# Mutating a minibinder against a Rikenellaceae predicted transcriptional regulator

The target was a predicted transcriptional regulator from Rikenellaceae.

Target sequence: MNTKITELTRGEEEIMQILWRLGDAVVNDIIARTDEPHPKYTTVATFLKILENKGFVSHTAEGKSHRYFPLIGREEYARGVMSSMLSSYFDGSLAQLVSFFSRHENISAREMDEILEIMRNAKK

Starting binder sequence: MTKKQKKELKDLTREHFSEDGDILRFAAKNAKKLSKKEIKKVIKAFLEKFVSMILDAFDNGYSSEDIQEVFKIFKNQ

Predicted structure:
Amino acid sequence: MNTKITELTRGEEEIMQILWRLGDAVVNDIIARTDEPHPKYTTVATFLKILENKGFVSHTAEGKSHRYFPLIGREEYARGVMSSMLSSYFDGSLAQLVSFFSRHENISAREMDEILEIMRNAKK
Amino acid sequence: MTKKQKKELKDLTREHFSEDGDILRFAAKNAKKLSKKEIKKVIKAFLEKFVSMILDAFDNGYSSEDIQEVFKIFKNQ
Repeated sequence: MNTKITELTRGEEEIMQILWRLGDAVVNDIIARTDEPHPKYTTVATFLKILENKGFVSHTAEGKSHRYFPLIGREEYARGVMSSMLSSYFDGSLAQLVSFFSRHENISAREMDEILEIMRNAKK
Repeated sequence: MTKKQKKELKDLTREHFSEDGDILRFAAKNAKKLSKKEIKKVIKAFLEKFVSMILDAFDNGYSSEDIQEVFKIFKNQ
């Protein structure tokens, strides 16, 4: 199982959000929680197989069907999304992240320069 | 996302970071007095608020792709 995989498609992520809310589920429980028009049974089953291969879910047997549950927590996934955003949009630079948020907050240029210098020196 | 959804997500993002300016202003005003460990705690606290914003966006039905799209808009401004 690889807990560092953070890239899910929109459909895969929707399935995970439903599972995190339900705790565990069979395919029909998941379908009931989707927006209309509902996906076909086989579509959701395929997403769950993909998610299982990615290490996001597992299952137990329940009669002739499977009951799925998450292996990756919702907060753990959100941290992966944050990490991916830092890598993709800010070149992994904490200084650039702080600069991005300062442009959308009421922080003076002098205050921001001091924060960036502190963070640059602390990183080293 | 629609224009309306983009505005809602932008407003949600601002709500989460409206109080973070105080943390950053505190760090800036006290920069020479803070140890490297204290600075790392401030950065960690700021990043935890980032995670909280992501989780709240999920609670409001937004995907990670939606969040990334909004951040691209902010970066280009």

All structures and outcomes here came from computing and comparing predicted interfaces, not from measurement.

## S18A, Q68M and K72G

The combined S18A, Q68M and K72G change was predicted to be neutral for binding. Like the glutamine it replaced, binder M68 lay against target M85 and Y89 and hydrogen-bonded to Y89, now through backbone. G72 gave up most of the lysine's contact with that tyrosine, and A18 lost a faint contact with target E105. The starting design remained the running best.

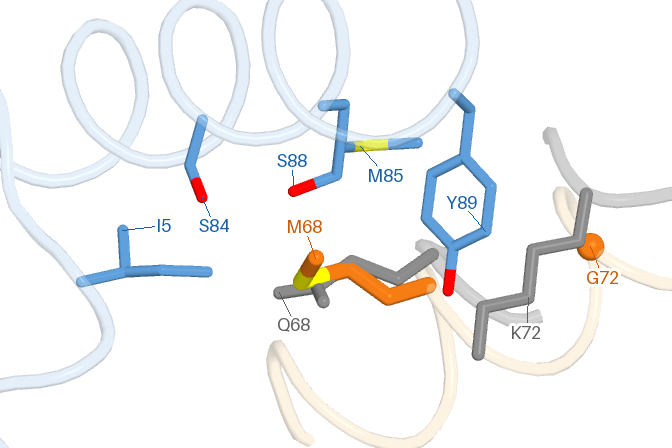
Q68M and K72G near target M85 and Y89, with old side chains gray, new ones orange and target residues blue. These views use one predicted model apiece and draw its polar contacts as dashes; the discussion ignores those that don't recur across predictions.

## F17M

The binder was changed by F17M, with no net effect on predicted binding. Both side chains rested against target F101, suggesting that this contact did not require an aromatic ring on the binder. The mutation was not kept.

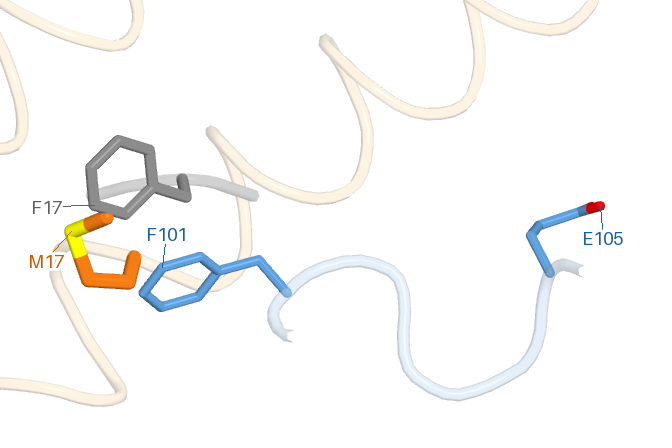
F17M beside target F101 and E105.

## A28N

With A28N, the binder's modelled grip stayed as it was. The alanine in helix 1 had nestled against target E111 and I115, whereas the more polar asparagine only grazed E111. That small patch seemed dispensable here, but there was no gain to carry forward.

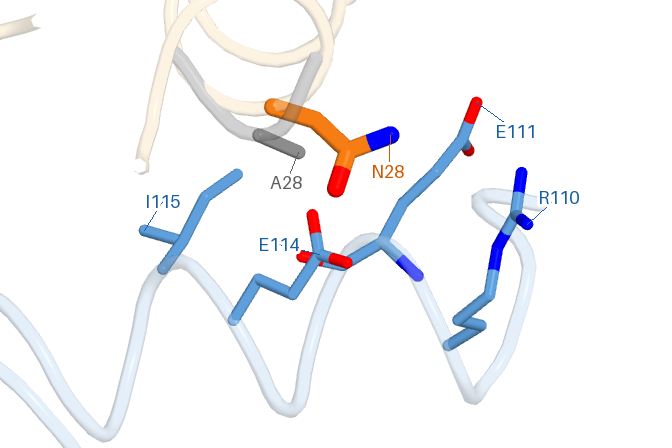
A28N near target E111, E114 and I115.

## K36R, D59E and Q77H

The candidate carrying K36R, D59E and Q77H showed unchanged binding in the prediction. Binder E59 preserved the salt bridge to target R74, while R36 lost the lysine's contact with target A122 and H77 found no steady partner. The pose shifted, and binder A28 came away from target E111 and I115. None of these mutations was retained.

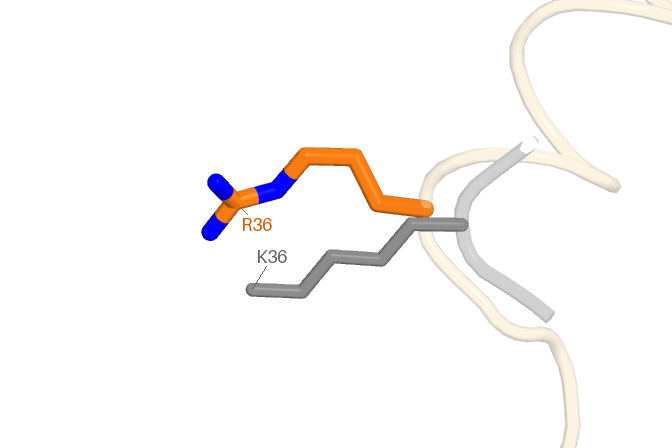
K36R, with the old binder overlaid on the new pose and no target residue near enough to draw.

## S63P

Modelling S63P suggested unchanged binding to the target. The serine, in the loop before binder helix 3, had hydrogen-bonded to target R10. Proline lacks that hydroxyl and leaned against the arginine instead, apparently an even trade. The running best kept its serine.

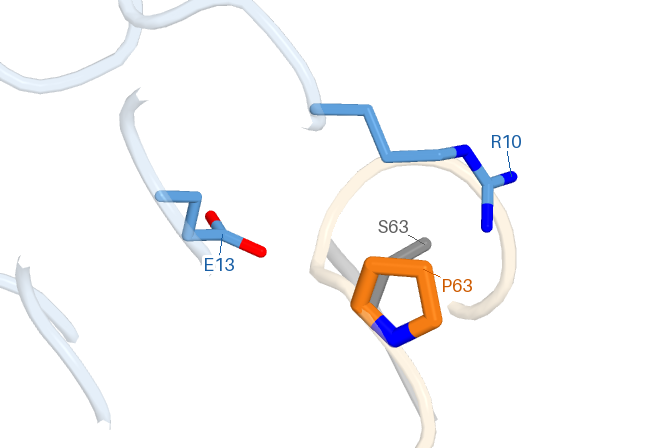
S63P beside target R10 and E13.

## A27L

The mutation modelled here was A27L, and it appeared to leave binding unaffected. Alanine and leucine both merely brushed target I115, so the extra hydrophobic bulk added no real packing and was not adopted.

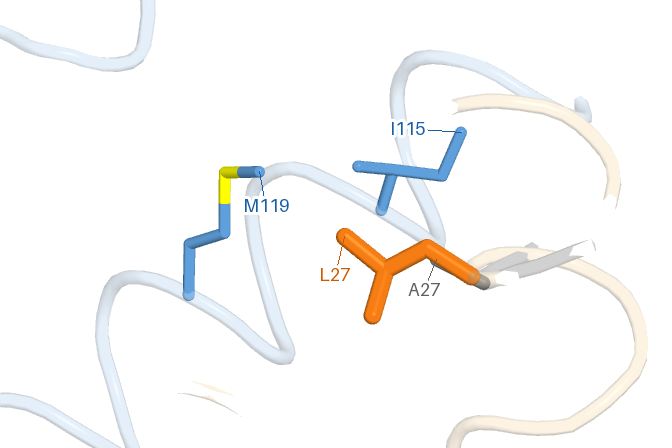
A27L near target I115 and M119.

## R25V, F46Y and D59E

Together, R25V, F46Y and D59E were neutral for predicted binding. Binder V25 lost the arginine's contact with target I107 and its hydrogen bond to the target N106 backbone, a bond several other neutral candidates had also shed. Binder position 46 moved from target F101 to L94 and V98, and E59 still paired with target R74. The starting design stayed in place.

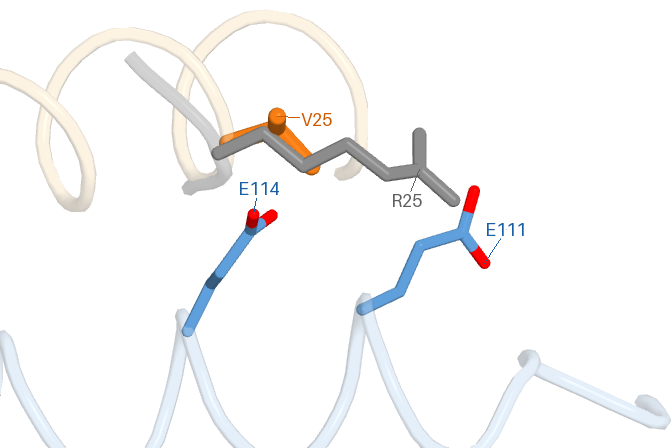
R25V near target E111 and E114, with the old binder overlaid on the new pose.

## E48H

The binder received E48H, and no net effect on computed binding followed. The glutamate had formed a salt bridge with target R79 while sitting near the like-charged target E75. Histidine engaged neither, so losing an attraction and a repulsion may have balanced out. Binder K75 also gained a salt bridge to target D91. E48H was set aside.

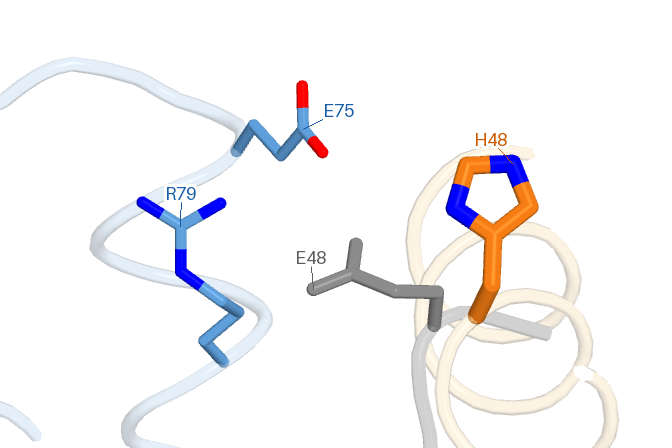
E48H near target E75 and R79.

## R25Y, F50K and V51P

The binder was altered by R25Y, F50K and V51P, and its predicted grip loosened greatly. Binder F50 had sat among target M82, M85, L97 and F101, but lysine hardly reached M82. P51 touched target A78 and R79 instead of R79 and M82, Y25 lost the arginine's contacts, and the pose shifted.

A charge facing a hydrophobic patch and a proline within helix 2 were both plausible causes, though neither was tested alone. The candidate was dropped.

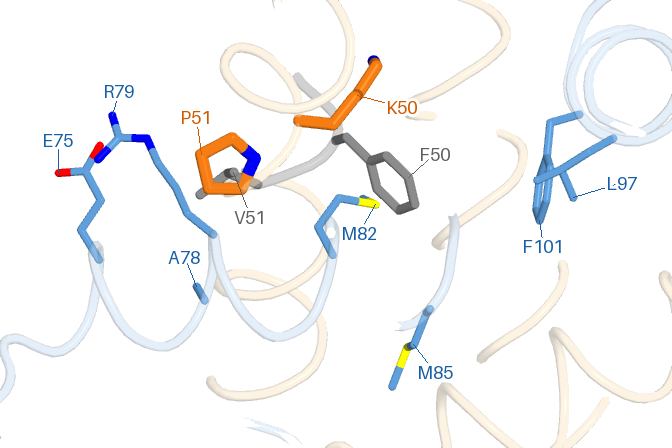
V51P and F50K with target A78, R79, M82, M85, L97 and F101.

## K36S, F58E and K75V

The K36S, F58E and K75V variant showed far poorer predicted binding and was discarded. It could not be placed reliably on the target, so its contacts were unknown. Previously, binder F58 had lain against target Q17, R74, Y77 and A78, binder K75 against target Y89 and F100, and binder K36 against target A122. Swapping a well-surrounded ring for a carboxylate may have been costly, but the three effects could not be separated.

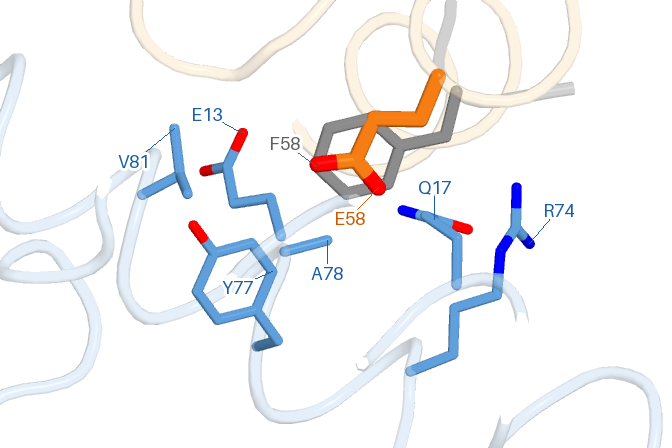
F58E with target Q17, R74, Y77 and A78.

## F17M, G21A and F50M

Modelling F17M, G21A and F50M suggested better binding, and this candidate became the running best. Binder M17 reached target F100 and H104 as well as F101. A21 settled against target E105, where glycine had only skimmed target I107, and M50 held on to target M82 and F101 while losing M85 and L97. Binder D20 also came against target F101.

Flexible methionines may have fitted this surface better, and alanine favors a helix more than glycine does. F17M alone had been neutral, so the gain apparently needed at least one of its companions.

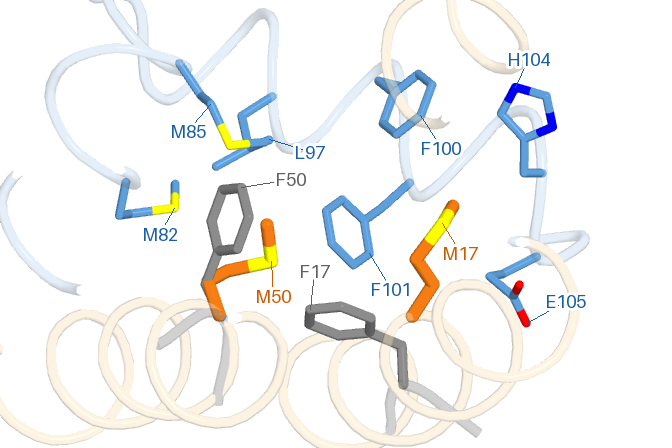
F50M and F17M with target M82, F100, F101 and H104.

## I39F

In this case I39F was modelled, and it appeared to leave binding unaffected. The ring kept the isoleucine's contact with target I118 and exchanged target A122 for M119. Either hydrophobic side chain seemed adequate, and the running best retained isoleucine.

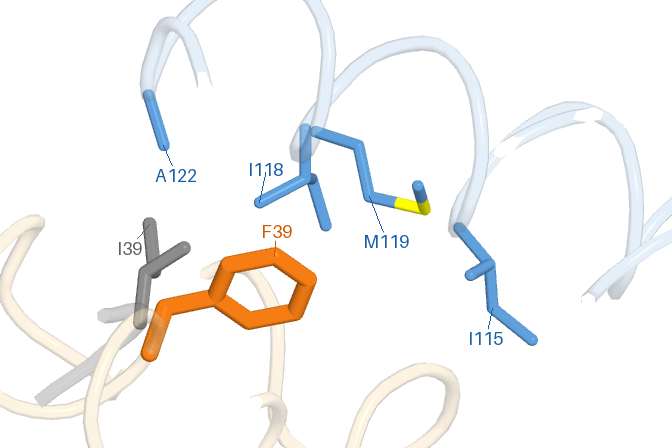
I39F near target I118, M119 and A122.

## A28H

The A28H change hurt predicted binding and was not kept. Histidine preserved the packing against target E111 and I115 and added a hydrogen bond to target E114, so the local contacts did not explain the result. Elsewhere, binder K36 lost its hold on target K124, possibly a cost of accommodating the ring.

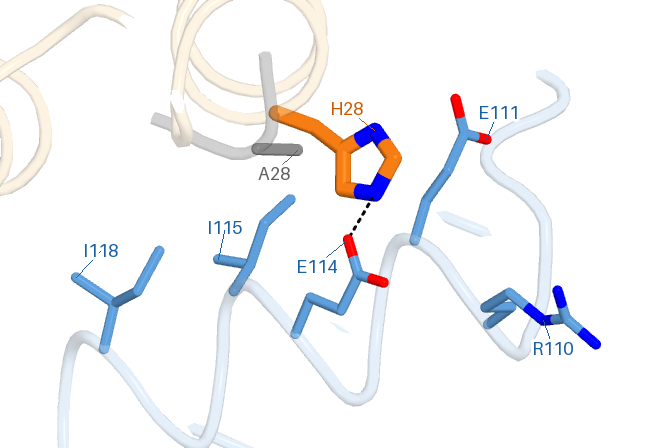
A28H beside target E111, E114 and I115.

## Q68M

The binder was changed by Q68M, and enhanced binding was predicted. In the running best, the glutamine touched target M85 and Y89 but no longer made its original hydrogen bond. Methionine kept both contacts, added target S84 and gained a backbone hydrogen bond with Y89. A nonpolar side chain plausibly suited this largely hydrophobic spot, and Q68M was carried forward.

The same mutation had brought no gain alongside S18A and K72G. Those companions may have masked it, or the benefit may have depended on the newer background.

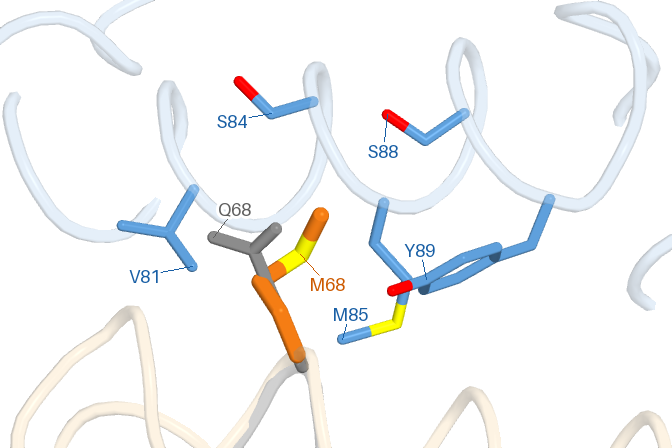
Q68M beside target S84, M85 and Y89.

## L24M, S64H and D66E

Altering the binder with L24M, S64H and D66E loosened its modelled grip. Binder M24 added target I115 to its contact with V98, H64 kept the hydrogen bonding to target E13 and extended it to Y77, and E66 still paired with target R10. These contacts offered no clear reason for the decline, although histidine might have crowded a site suited to serine. The candidate was rejected.

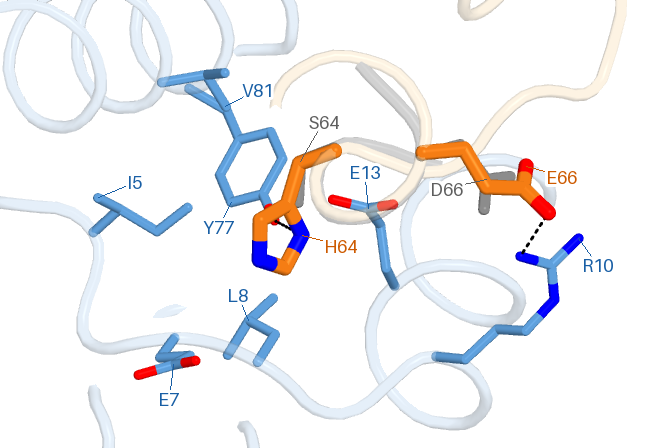
S64H and D66E with target R10, E13, Y77 and V81.

## F74L

The F74L variant showed unchanged computed binding. By this stage binder F74 only grazed target F100 and H104, so there was probably little to lose when leucine brushed F100 alone. The mutation was not adopted.

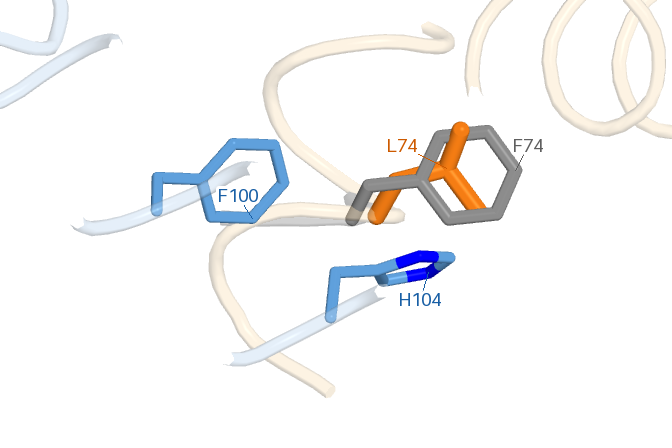
F74L near target F100 and H104.

## The overall best and what the target favored

The best design carried F17M, G21A, F50M and Q68M. It was predicted to bind far better than the start, with a confidently modelled interface.

Final sequence: MTKKQKKELKDLTREHMSEDADILRFAAKNAKKLSKKEIKKVIKAFLEKMVSMILDAFDNGYSSEDIMEVFKIFKNQ

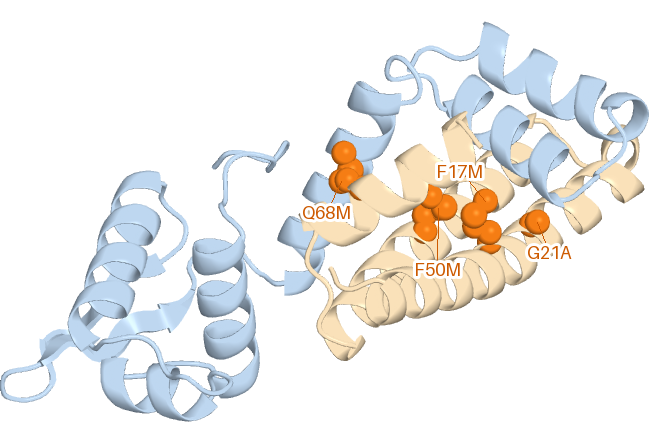
The final complex, with the target pale blue, the binder pale orange and the mutated side chains as orange spheres.

The predictions favored a broad hydrophobic face. Binder F46, L47, M50, V51, I54, L55 and F58 in helix 2 covered the target surface running from Y77 through M82 to L97 and F101. Methionine at binder position 68 and aromatic F71 met target M85 and Y89, while methionines at 17 and 50 with alanine at 21 were favored as a set.

Around that face, the favored design placed an acid at binder position 59 against target R74, acids at 65 and 66 against target R10, and a small hydrogen-bonding serine at 64 against target E13.

The predictions argued against histidine at binder position 28 and against the L24M, S64H and D66E combination, despite their extra contacts. They most strongly disfavored the candidates that put a charge at binder position 50 or 58, one of which also put proline in helix 2, although those mutations were only seen in combination.